Researcher: How can a nanobody grip a largely helical surface where charged and hydrophobic side chains lie side by side? Covering it displaces water, and buried polar groups need new partners.

The target is a bacterial YdhG-like domain-containing protein: MSLTTVDQYLETCPQERLPILNQVRQTIKEALPDAEECIKYGIPTYYQQQNLVHFSNAKTHLGFYPTPEGIIHFAKQFSPYKTSKGAVQFPFNQEIPYDLIREVSLWRLTEVKKGL

The starting nanobody is: QVQLVESGGGLVQPRGSLRLSCAASGFAVSKALMSWYRQAPGKEREMVSTIGSGGYYINYSDSVKGRFTISRDNAKNTVYLHMNSLKPEDTAVYYCNALAGGKDPWGQGTQVTVSS

The two are predicted to dock like this:
Amino acid sequence: MSLTTVDQYLETCPQERLPILNQVRQTIKEALPDAEECIKYGIPTYYQQQNLVHFSNAKTHLGFYPTPEGIIHFAKQFSPYKTSKGAVQFPFNQEIPYDLIREVSLWRLTEVKKGL
Amino acid sequence: QVQLVESGGGLVQPRGSLRLSCAASGFAVSKALMSWYRQAPGKEREMVSTIGSGGYYINYSDSVKGRFTISRDNAKNTVYLHMNSLKPEDTAVYYCNALAGGKDPWGQGTQVTVSS
Repeated sequence: MSLTTVDQYLETCPQERLPILNQVRQTIKEALPDAEECIKYGIPTYYQQQNLVHFSNAKTHLGFYPTPEGIIHFAKQFSPYKTSKGAVQFPFNQEIPYDLIREVSLWRLTEVKKGL
Repeated sequence: QVQLVESGGGLVQPRGSLRLSCAASGFAVSKALMSWYRQAPGKEREMVSTIGSGGYYINYSDSVKGRFTISRDNAKNTVYLHMNSLKPEDTAVYYCNALAGGKDPWGQGTQVTVSS
């Protein structure tokens, strides 16, 4: 069955993971209340004019996808974490950096709006 | 009800300094992306400086870089613009703006006049 909503995605996640994943979801929704919440690439996605951010539940980490530009722009803040071209890993055995997720999400919106 | 109130504008000599304040109510500046804009007579409003919700992102327009500093006091729920080495070209109404969870308030503005 293909996932079409973030609610459906969360239903597939272990119940013990839901408090963290719901807090991530809420943090992004509070930062980006006008963004469309949807599924793209099989994961929660926030879209307003372009894809802004995504997140995923992996076995041992939260995947956060702020775009390649976001990884570069916030490289100093992401330096404690494993990163790739367009993704950063926040291990579940550490505190999730909700304030950083909020700031990067807001930054993505300002970059897409160019107005700022 | 969200509100931003700017203060600290005035008449100043060239190479002088001013500190502008933006007091926020109805939301926490620590959860918003806060910006200063300015508008000179007959010109479009332009970005001056931005500070992210966690303070990780700070940006300045090229015209003010090295002379202006944005800062934040979360306990007072206030954002500042410290303006040094002022020039007649800095004469404008300065506005505070927030991206604050679906609300995008603007202040009424504070006049800065740098004598020629």

Modeller: The structures, and every judgment of stronger, weaker or unchanged binding, are computed rather than measured. Each round is compared with the reference, the best design so far. Numbering is sequential along each chain, not by an antibody scheme.

Researcher: Claim: Leu33Pro in CDR1 leaves predicted binding about equal. True or false?

Modeller: False; it is predicted to bind worse. Proline restricts the backbone, but neither this variant nor the start docks convincingly, so contacts offer no explanation.

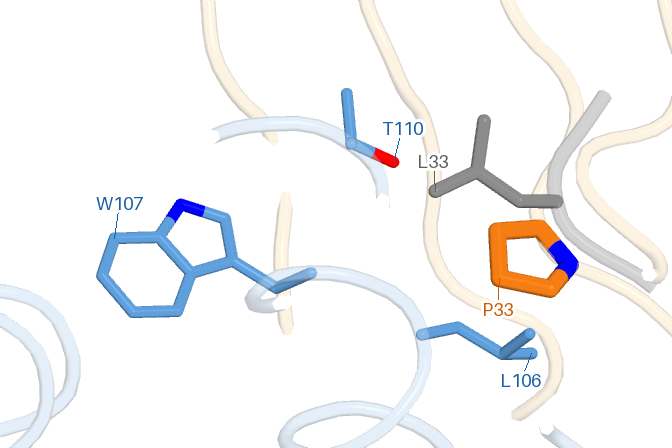
Leu33Pro, with the old side chain gray, the new one orange, and target Leu106, Trp107 and Thr110 blue. Each close-up shows one of several predicted models, with close polar atoms joined by dashes; only those that persist from model to model count as bonds in the text.

Researcher: Does Gly102Trp in CDR3 push affinity up or down?

Modeller: Down, by prediction. A flexible position gains a bulky ring, with no dependable pose to show what it meets.

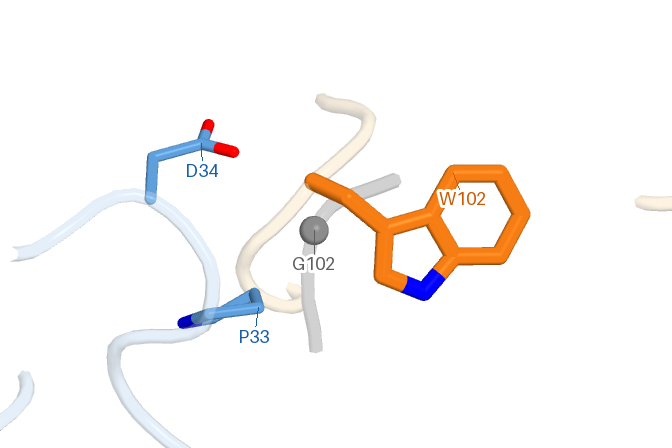
Gly102Trp with target Pro33 and Asp34.

Researcher: True or false: Leu99Trp, also in CDR3, would outperform the reference.

Modeller: False; it is expected to underperform. The larger hydrophobic side chain leaves the binder's placement uncertain.

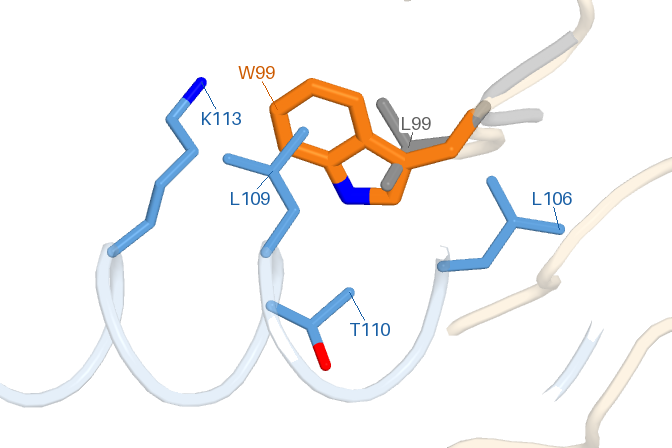
Leu99Trp with target Leu106, Leu109, Thr110 and Lys113.

Researcher: Verdict on Gly52Gln in CDR2?

Modeller: Detrimental, as modelled. It adds a polar side chain where there was none, but the docking is too doubtful to say why that hurts.

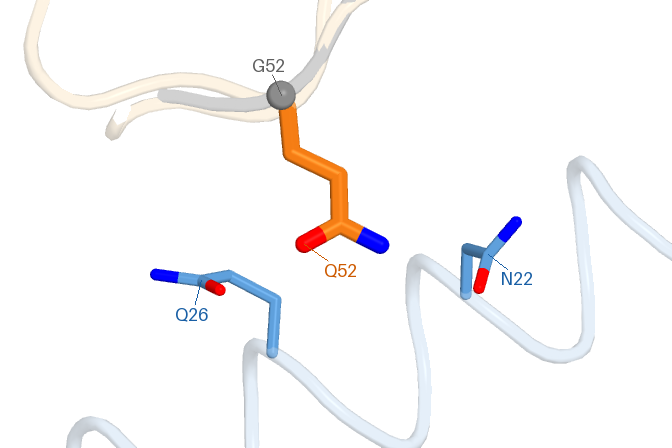
Gly52Gln with target Asn22 and Gln26, the old binder laid onto the new pose.

Researcher: After Ser53Arg next door, how well does the nanobody bind?

Modeller: Probably less well, the prediction says. A small hydroxyl side chain becomes long and positive, again without trustworthy contacts.

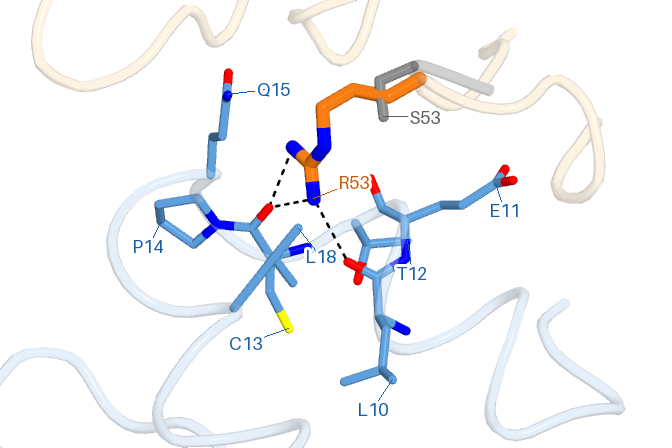
Ser53Arg with target residues including Glu11, Gln15 and Leu18, the old binder laid onto the new pose.

Researcher: Give me a call on Ser53Thr: keep, cut, or indifferent?

Modeller: Cut; predicted binding worsens. Threonine keeps the hydroxyl and adds only a methyl, and the pose stays unresolved.

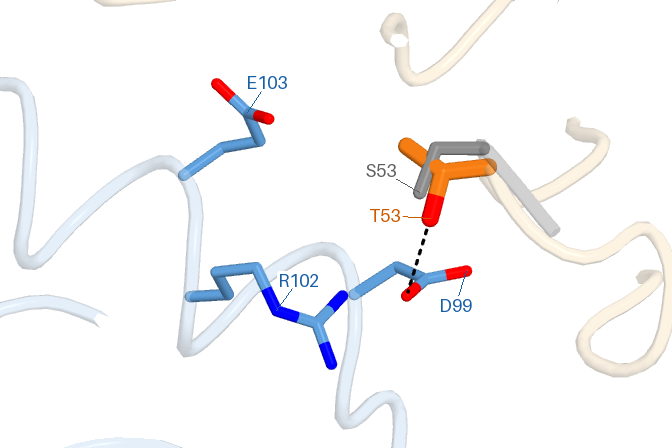
Ser53Thr with target Asp99, Arg102 and Glu103, the old binder laid onto the new pose.

Researcher: Claim: Gly55Lys in CDR2 ties with the reference. True or false?

Modeller: False; computed binding is worse. Lysine adds charge and removes backbone freedom, but no reliable pose shows which matters. The start remains the reference.

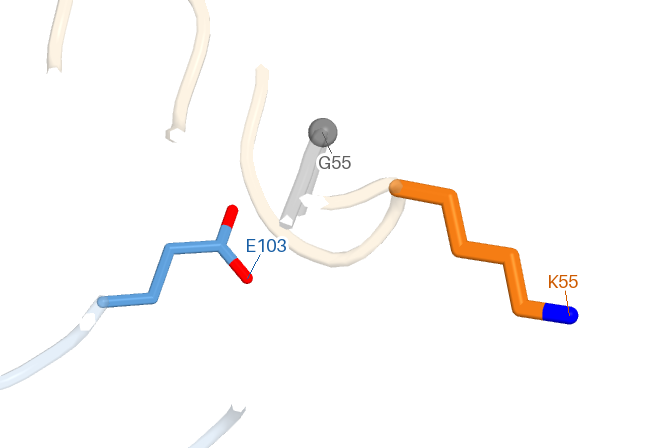
Gly55Lys with target Glu103.

Researcher: Your opinion on Asp104Glu in CDR3: affinity up or down?

Modeller: Up, by prediction, and it becomes the reference. A credible pose now appears, with binder Glu104 forming a salt bridge to target Lys113. The charge is unchanged, so the extra methylene plausibly supplies the reach.

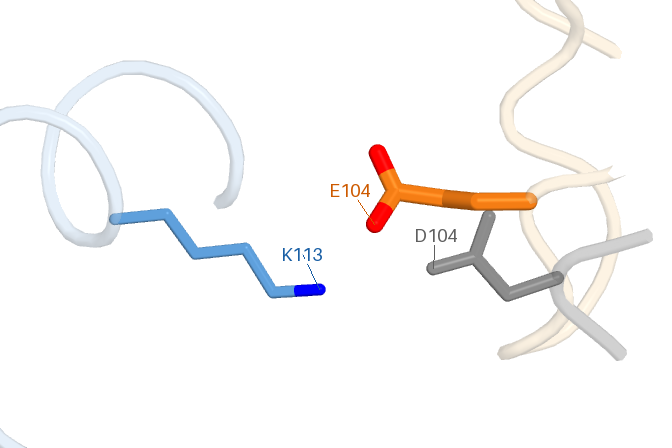
Asp104Glu with target Lys113.

Researcher: True or false: Gly52Asn would outperform this new reference.

Modeller: False; it is predicted to underperform badly. Binder Gly52 just grazes target Glu103, and with asparagine the pose becomes uncertain. Since glutamine also loses here, the loop may lack room for a side chain.

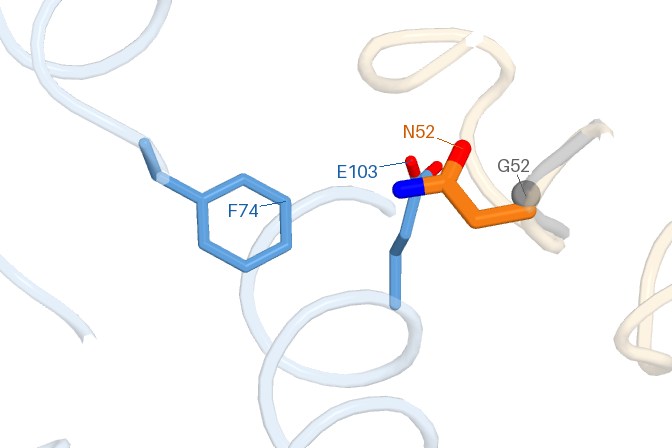
Gly52Asn with target Phe74 and Glu103, the variant laid onto the earlier design's pose.

Researcher: Verdict on Lys31Asn in CDR1?

Modeller: Strongly detrimental, as modelled. Binder Lys31 forms a salt bridge with target Glu30 and lies against target Arg102 despite their like charges. With short, neutral asparagine there is no convincing pose, suggesting that lysine's reach and charge outweigh that repulsion.

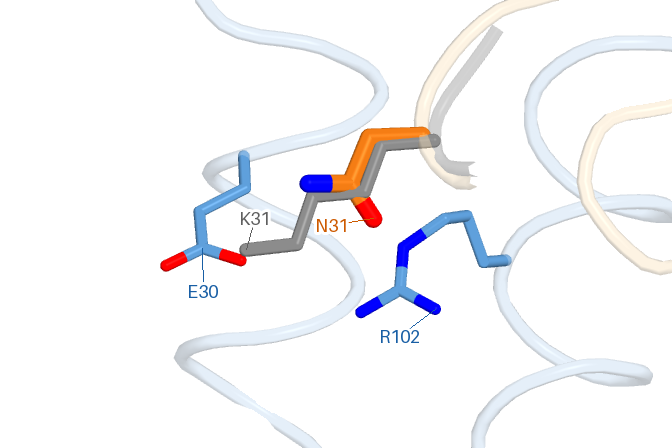
Lys31Asn with target Glu30 and Arg102.

Researcher: After Ser53Ile, how well does it bind?

Modeller: Far less well, by prediction. Binder Ser53 rests against target Arg102, whereas the isoleucine variant has no reliable placement. Arginine, threonine and isoleucine are all larger than serine, so size is a likely common problem.

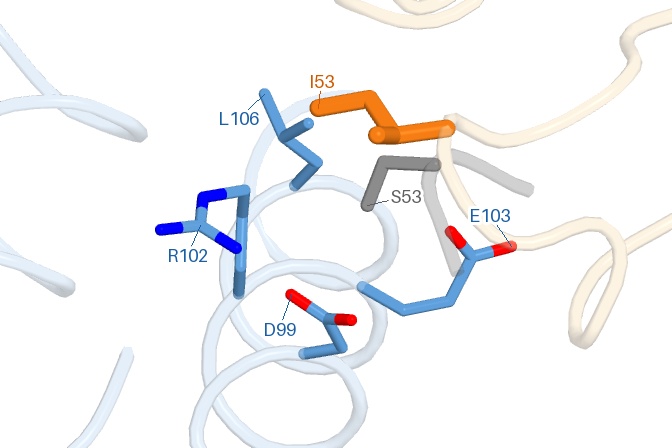
Ser53Ile with target Asp99, Arg102, Glu103 and Leu106.

Researcher: Keep, cut, or indifferent on Asn59Glu in CDR2?

Modeller: Keep; predicted binding improves, and it joins Asp104Glu in the reference. Binder Asn59 has no consistent partner, while glutamate forms a salt bridge with target Lys114. The bridge from binder Lys31 to target Glu30 drops out, apparently an affordable trade.

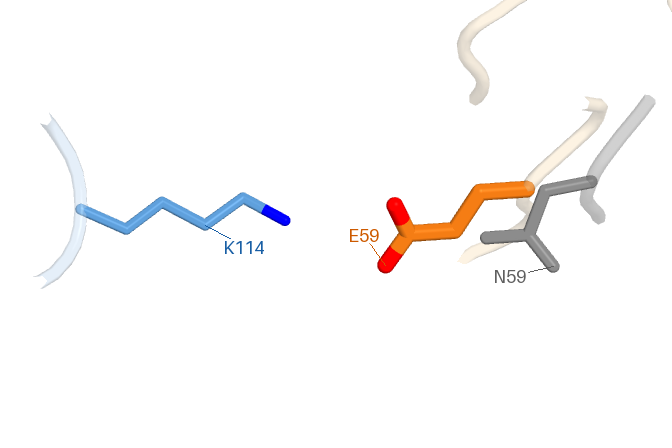
Asn59Glu with target Lys114.

Researcher: Claim: Gly101Tyr in CDR3 and the reference are predicted to bind about equally. True or false?

Modeller: True, about equally, so it is not carried forward. Glycine brushes target Glu30 and Pro33, while tyrosine lies against Glu30. Binder Lys31 regains its bridge to that glutamate, but binder Leu33 loses its packing against target Thr110. The gains and loss may cancel.

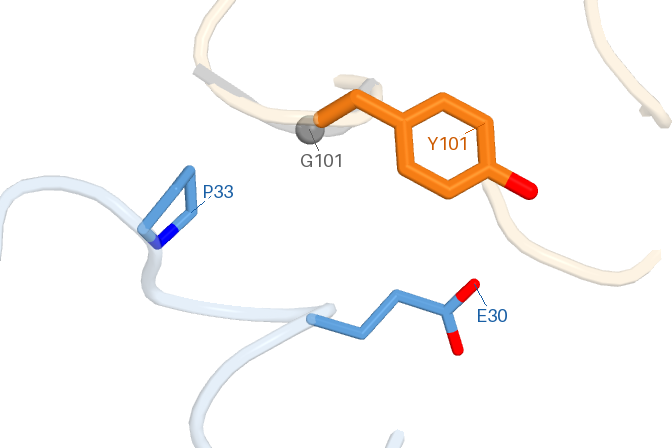
Gly101Tyr with target Glu30 and Pro33.

Researcher: Does Gly54Arg in CDR2 move affinity up or down?

Modeller: Down, as computed. Arginine keeps glycine's backbone hydrogen bond to target Glu103 and adds packing and a salt bridge with target Asp99. However, binder Tyr56 loses its own contact with that aspartate and its backbone hydrogen bond to target Gln77. The new ion pair seems not to repay the disturbance to its neighbour.

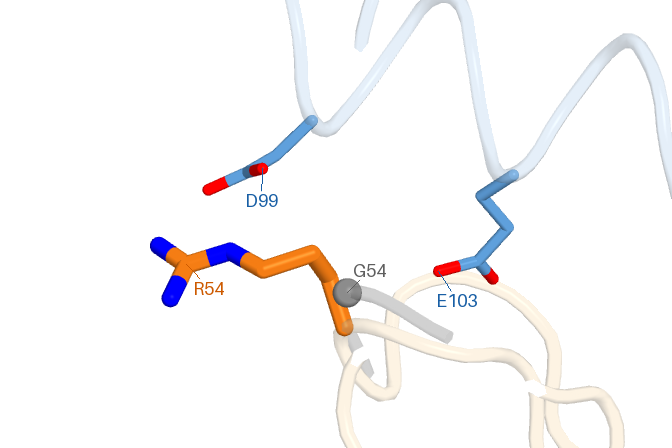
Gly54Arg with target Asp99 and Glu103.

Researcher: True or false: Tyr56Ala in the same loop would beat the reference.

Modeller: False; it is expected to bind worse. The tyrosine nestles against target Gln77, Asp99, Leu100 and Glu103. Alanine keeps the backbone hydrogen bonds to Gln77 and Glu103 but packs only against Gln77, so the ring's broad coverage probably matters.

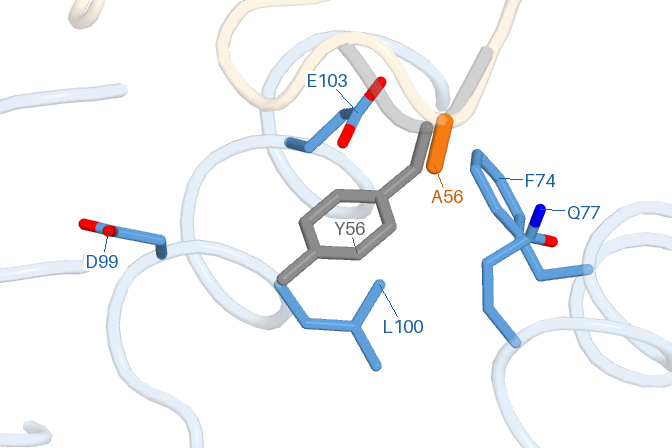
Tyr56Ala with target Phe74, Gln77, Asp99, Leu100 and Glu103.

Researcher: Verdict on the adjacent Tyr57Ile?

Modeller: Greatly beneficial, by prediction, and it enters the reference. Isoleucine retains tyrosine's packing against target His73 and Phe74 and its backbone hydrogen bond to target Glu103, while giving up target Trp107. Elsewhere, binder Ser53 gains a hydrogen bond to the backbone of target Glu103, and binder Lys31 recovers its bridge to target Glu30. The more compact side chain may let the whole binder seat better.

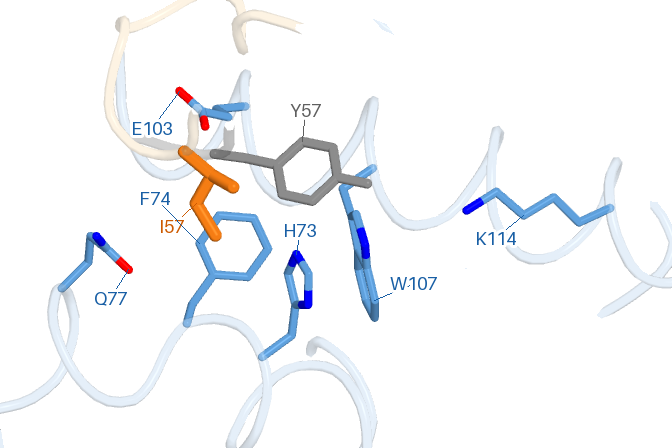
Tyr57Ile with target His73, Phe74, Gln77, Glu103, Trp107 and Lys114.

Researcher: After Gly52Ala, how well does it bind?

Modeller: Much less well, the prediction says, so glycine stays. Its light touch on target Glu103 gives way to an uncertain pose. All three replacements here lose, even a lone methyl, which suggests either very tight space or a backbone shape that needs glycine.

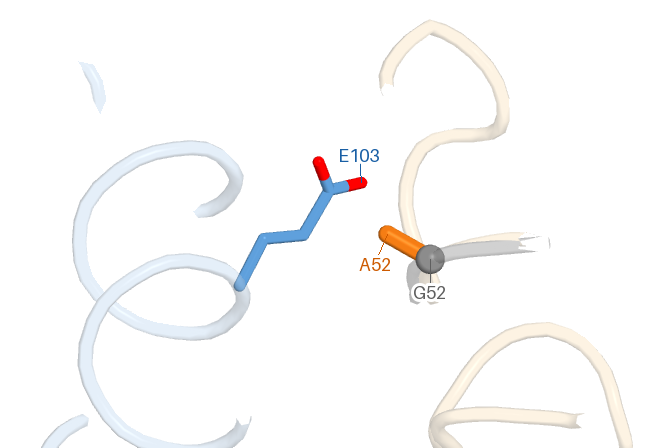
Gly52Ala with target Glu103.

Researcher: Which design comes out best overall?

Modeller: Tyr57Ile+Asn59Glu+Asp104Glu, which has a confidently modelled interface and is predicted to bind far better than the start.

Its sequence is: QVQLVESGGGLVQPRGSLRLSCAASGFAVSKALMSWYRQAPGKEREMVSTIGSGGYIIEYSDSVKGRFTISRDNAKNTVYLHMNSLKPEDTAVYYCNALAGGKEPWGQGTQVTVSS

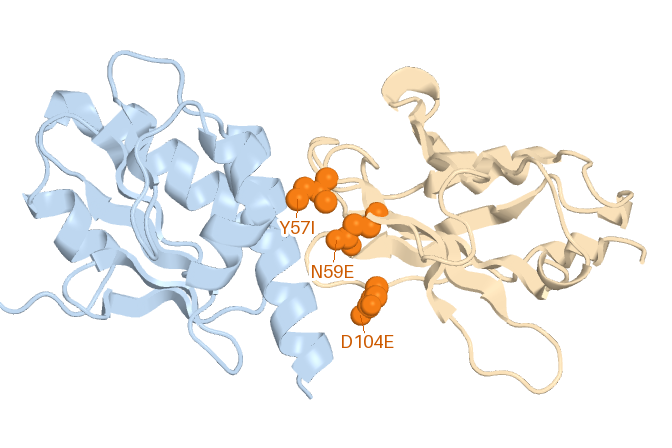
The final complex, with the target pale blue, the binder pale orange, and side chains that differ from the start as orange spheres.

Researcher: What does this target want from a binder?

Modeller: The predictions favor a CDR2 whose backbone, from positions 54 to 57, hydrogen bonds to target Glu103. That loop does best with small residues at Gly52, Ser53, Gly54 and Gly55, a broad ring at Tyr56, and compact, hydrophobic Ile57 against target His73 and Phe74. In CDR3, binder Leu99 covers target Leu106 and Leu109.

Around this core they favor long, complementary charges: binder Lys31 for target Glu30, and binder Glu104 for target Lys113. Binder Glu59 is also favored, although its bridge to target Lys114 is not among the final design's main contacts.

They argue against enlarging binder positions 52 to 55, trimming Tyr56 to alanine or swapping Lys31 for asparagine. Proline at binder position 33 and tryptophan at 99 or 102 are disfavored too, though that evidence comes only from designs without a dependable pose.